The minibinder studied here covers an exposed strand of molybdenum cofactor biosynthesis protein B from Caldiarchaeum subterraneum, along with the flanking helices and a nearby loop. This surface mixes tyrosines and small nonpolar side chains with charged groups.

Target sequence: MKPHEQHRAESPHNLRIAVLTASSSRYYKKIRNEAYVDESGENAVQKLRDLGHNVEYLGVVNDDILMIRSTVLTALEKGFDVVVITGGTGLSPRDVTIEALRPLFDKEVEGWGELFRVESYREIGSAAALSRTTAGIVNGRLIIALPGSPEAVRLALKLLGPEIPHIIHIARKT

Starting binder: MPPVSRLALDRGPSDDDYRRYRLKRDDSTSSPFGFDTSVTYRVYPENANGTFTVVDEASGLNWIRISRDELEAEFRELR

Nothing here is measured in a lab: the structures and the effect of every swap are computed. Each design is built from the best one so far, called the reference, and compared with it.

## Design 1: E70I

Problem: Binder E70, on the helix, forms a salt bridge with target K78. What does E70I do?

Solution: It ranks far lower and is dropped. No reliable bound structure emerges, but isoleucine cannot pair with lysine's charge, which may explain the loss.

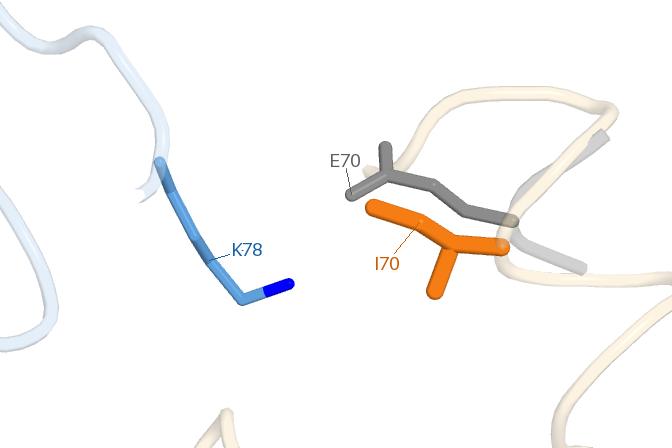
E70I overlaid on the reference pose near target K78, with the old side chain gray, the new one orange and target residues blue. Throughout, dashed lines are the polar contacts of just the one model drawn; the discussion ignores those that don't recur across predictions.

## Design 2: W63H

Problem: On the binder's fourth strand, W63 rests against target V45 and V55 through L58, with a backbone hydrogen bond to L58. How does W63H fare?

Solution: The calculation strongly disfavors it and cannot place the binder with confidence. The smaller, more polar histidine probably covers this largely nonpolar patch poorly. W63 stays.

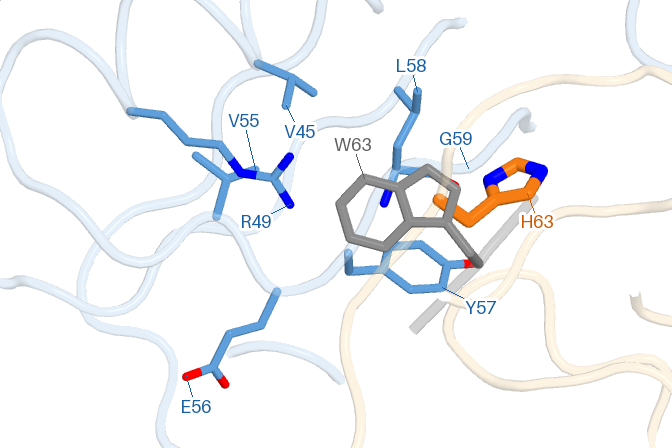
W63H beside target V45, R49 and V55 through G59.

## Design 3: S5E

Problem: Binder loop residue S5 hydrogen-bonds to target E42. What follows from S5E?

Solution: The swap is expected to hurt, so S5 stays. The pose is uncertain, though repulsion between the two glutamates is a plausible cause.

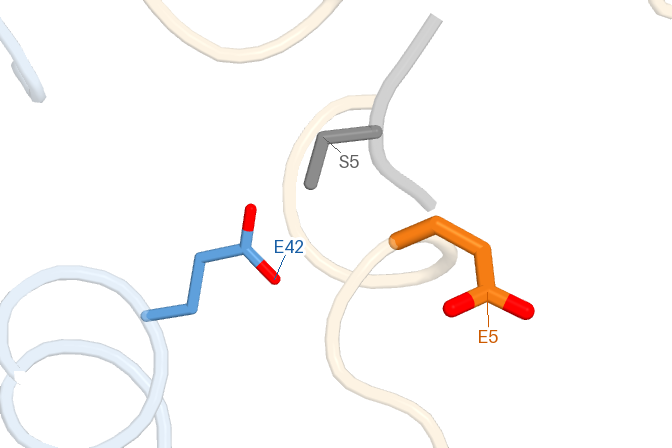
S5E next to target E42.

## Design 4: I64N

Problem: Binder I64, on the fourth strand, lies against target Y57. Where does I64N rank?

Solution: Far lower, with no dependable pose, and it is discarded. A polar amide is presumably a poor substitute for hydrocarbon against the tyrosine ring.

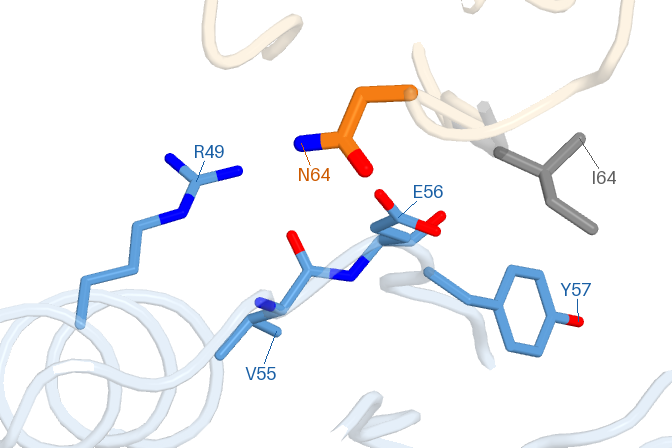
I64N overlaid on the reference pose near target R49, V55, E56 and Y57.

## Design 5: I64S

Problem: I64S replaces the same partner of target Y57 with a smaller side chain. What happens?

Solution: This too is strongly disfavored, and its placement is unclear. Both polar swaps suggest that the position needs nonpolar bulk, and I64 remains.

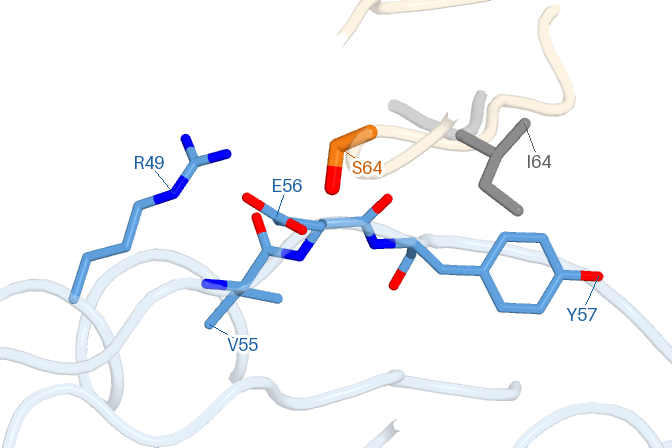
I64S overlaid on the reference pose near target R49, V55, E56 and Y57.

## Design 6: L7Q, R65L and E74K

Problem: Binder loop residue L7 touches target E42 and V45, with a backbone hydrogen bond to R49. Binder strand residue R65 pairs backbones with target E56 but sits near the like-charged R49, and binder helix residue E74 grazes target K78. What do L7Q, R65L and E74K do together?

Solution: They rank lower and are set aside, leaving no trustworthy contacts to inspect. Losing leucine's nonpolar contact or bringing lysine near target K78 might outweigh any relief of arginine repulsion, but the effects cannot be separated.

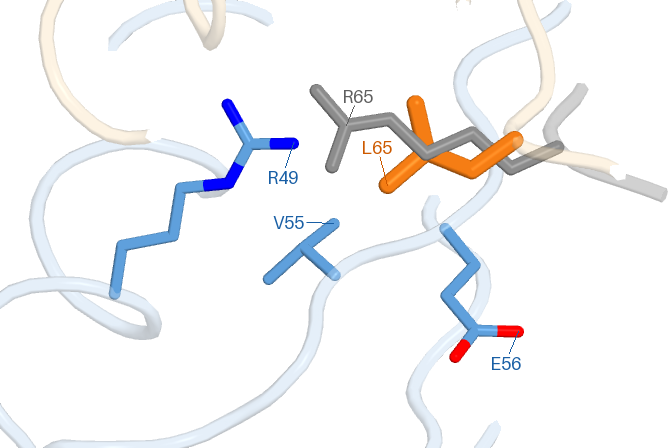
R65L near target R49, V55 and E56.

## Design 7: T29P

Problem: Binder T29 sits in a loop and has no lasting contact with the target. What is the effect of T29P?

Solution: It ranks far higher and becomes the reference. P29 only brushes target T74 and K78, while binder L7 gains contact with target Q46. These contacts hardly explain so large a gain. Proline restricts the backbone and may steady the loop carrying binder P32 and F33.

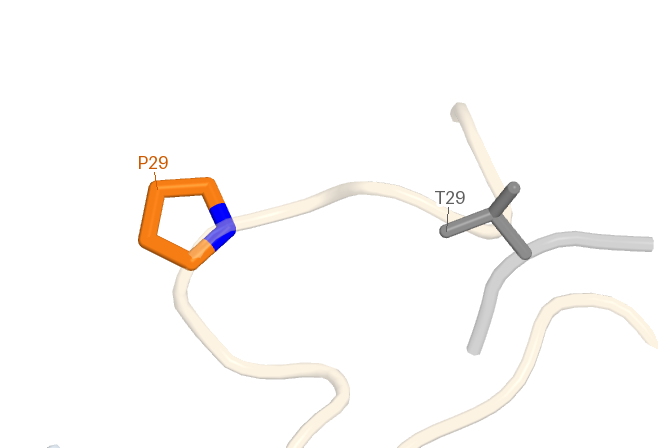
T29P with the old binder overlaid on the new pose and no target residue close enough to draw.

## Design 8: S30F

Problem: The next binder loop residue, S30, also lacks a steady target partner. How does S30F compare?

Solution: The calculation favors it, and it is carried forward. F30 lies against target K78, while binder F33 gains target F80 and loses T71. The new ring probably benefits from covering the hydrocarbon stem of the lysine.

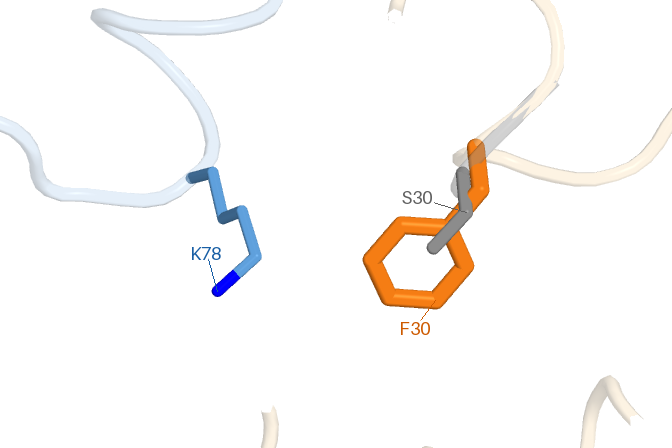
S30F beside target K78.

## Design 9: F30A, S59P and L61M

Problem: In the binder's loops, F30 touches target K78, S59 touches Y36, and L61 touches Y36, V37 and E42. What comes of F30A, S59P and L61M?

Solution: The trio is expected to hurt greatly and is not kept. A30 loses its target contact, P59 shifts to A35, and M61 retains only Y36. Binder P2 and A58 also part from target A35 and N33, respectively. Thinner packing at several sites is the likely cause, with no single swap isolated.

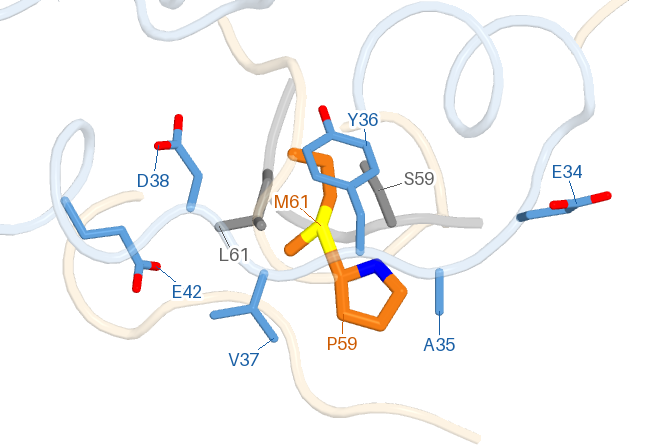
L61M and S59P near target E34 through D38 and E42.

## Design 10: A58G

Problem: Binder loop residue A58 leans on target N33. What does removing its methyl group with A58G do?

Solution: The ranking barely moves, and the reference stands. G58 makes a backbone hydrogen bond to target N33, while binder P2 leaves target A35. These small changes may cancel.

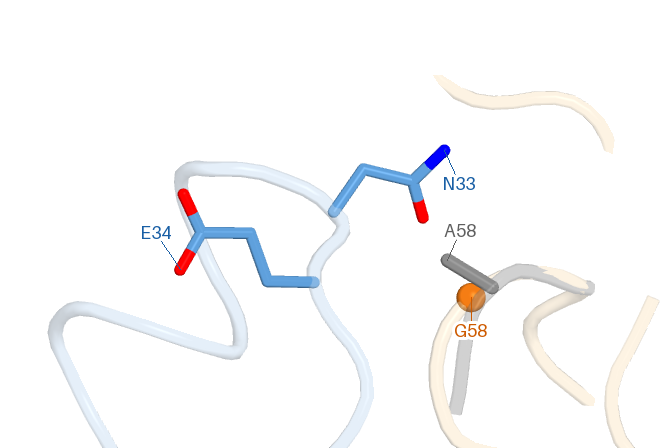
A58G beside target N33 and E34.

## Design 11: D56M

Problem: D56, on the binder's third strand, only skims target K30. How does D56M fare?

Solution: It ranks about level, so D56 stays. Methionine lies against target K30 and N33, but binder G34 loses its backbone hydrogen bond to K30, perhaps offsetting the added packing.

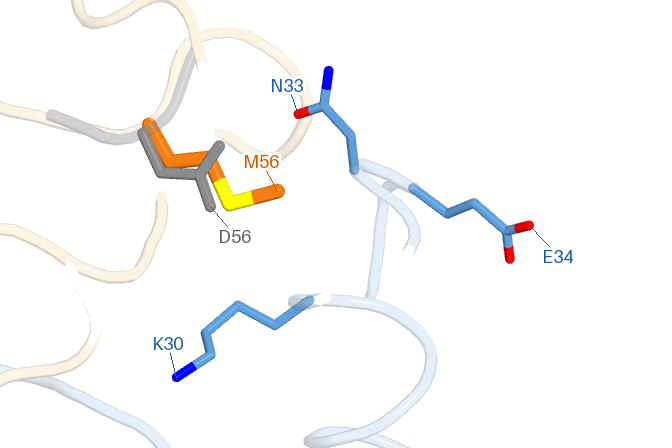
D56M near target K30, N33 and E34.

## Design 12: G34Q, L61V and N62H

Problem: In the binder's loops, G34 has a backbone hydrogen bond to target K30, and L61 touches Y36, V37 and E42. Binder N62, on the fourth strand, rests on K30. What results from G34Q, L61V and N62H?

Solution: The combination is expected to help, and all three swaps enter the reference. Q34 keeps the backbone bond, reaches target M67 and hydrogen-bonds to T71. H62 touches target K30, Y57, G59 and V60, hydrogen-bonding to Y57 and the V60 backbone. Binder V61 contacts only Y36, and binder D56 gains a salt bridge with K30. The added polar contacts plausibly drive the gain, though credit belongs to the set.

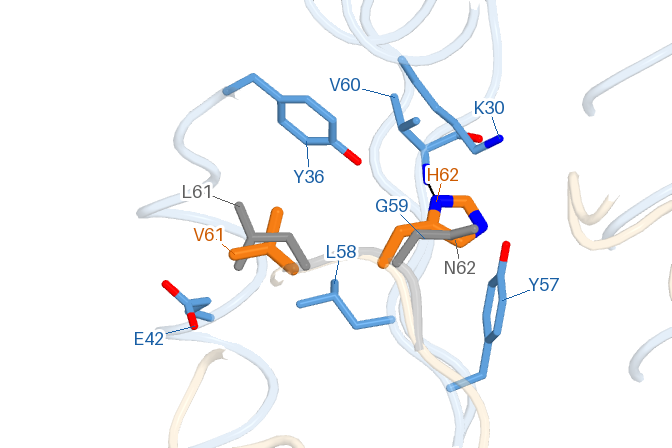
N62H and L61V among target K30, Y36, E42 and Y57 through V60.

## Design 13: Q34F

Problem: Binder Q34 now touches target M67 and hydrogen-bonds to T71 and, through backbone, K30. Where does Q34F rank?

Solution: Lower, so Q34 stays. F34 keeps the K30 bond and meets target Y27, V61 and M67, while the binder's own V61 gains target D38 and E42. However, binder P32 loses its backbone bond to target T71, and H62 loses target G59 and its bond to the V60 backbone. The extra packing apparently fails to repay the lost hydrogen bonds.

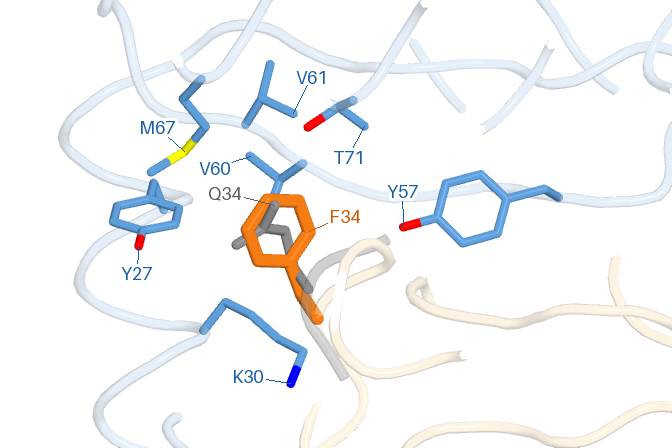
Q34F among target Y27, K30, Y57, V60, V61, M67 and T71.

## Design 14: F33L

Problem: Binder loop residue F33 nestles among target Y57, T74, A75, K78 and F80, with a backbone hydrogen bond to Y57. What does F33L change?

Solution: The calculation shows no clear preference, and F33 is retained. Leucine keeps all those contacts except F80, so it seems to fill the site adequately. Binder Q34 and F35 gain contacts with target V61 and Y57, respectively, while binder D56 loses its salt bridge and H62 its hydrogen bond to Y57.

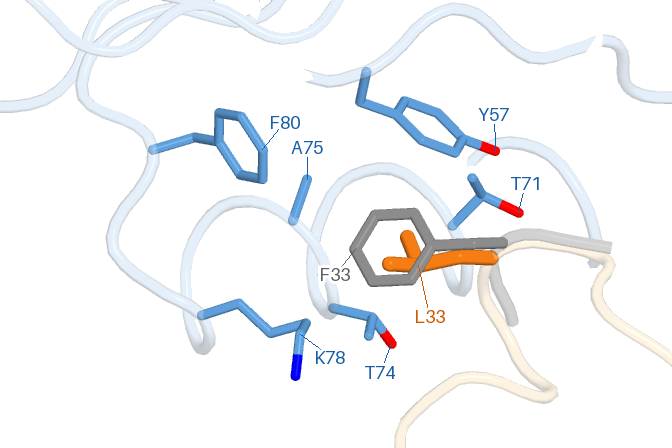
F33L among target Y57, T71, T74, A75, K78 and F80.

## Design 15: F30W, Q34L and E70R

Problem: In this reference, binder F30 only grazes target K78, Q34 engages K30, M67 and T71, and E70 forms its salt bridge with K78. How do F30W, Q34L and E70R fare together?

Solution: They rank far lower and are dropped. W30 finds no steady partner, L34 trades glutamine's contacts for target Y57, and R70 puts positive charge beside K78. Binder H62 again loses its bond to the target V60 backbone. Charge repulsion and lost hydrogen bonds probably both contribute, in unknown shares.

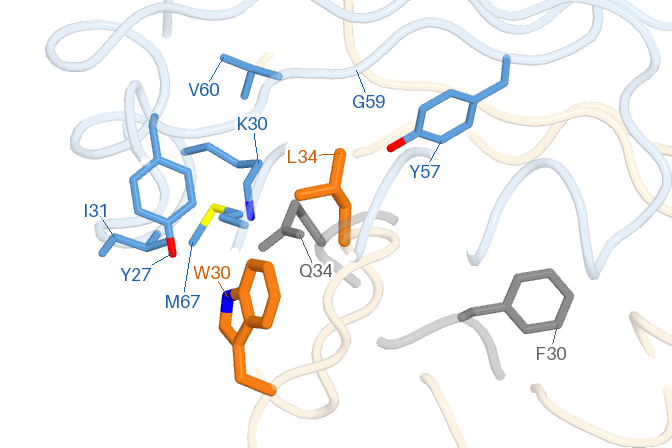
Q34L and F30W with target residues including Y27, K30, Y57, V60 and M67.

## What this target wants

The best is design 12, which carries T29P, S30F, G34Q, L61V and N62H. It ranks far higher than the start, and its interface is predicted with confidence.

Final binder: MPPVSRLALDRGPSDDDYRRYRLKRDDSPFSPFQFDTSVTYRVYPENANGTFTVVDEASGVHWIRISRDELEAEFRELR

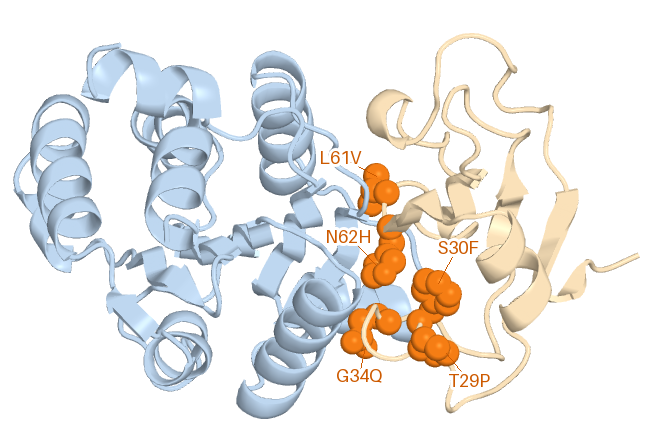
The final complex, with the target pale blue, the binder pale orange and side chains that differ from the start as orange spheres.

The predictions favor a binder strand that pairs with the target backbone at E56 and L58, carrying a large aromatic at binder position 63 and nonpolar bulk at 64 against target Y57. In the binder loop beside it, they favor proline at 29, phenylalanine at 30 and a hydrophobic residue at 33, where leucine does about as well as phenylalanine.

Around this core, they favor an acid at binder position 70 facing target K78 and a small neutral hydrogen-bond donor at 5 facing target E42. Binder Q34, V61 and H62 are favored as a group, with Q34 and H62 supplying hydrogen bonds to target T71 and the V60 backbone.

The calculation disfavors smaller polar side chains at binder positions 63 and 64, designs that put like charges beside target E42 or K78, and designs that trade the hydrogen bonds around binder position 34 for nonpolar contact.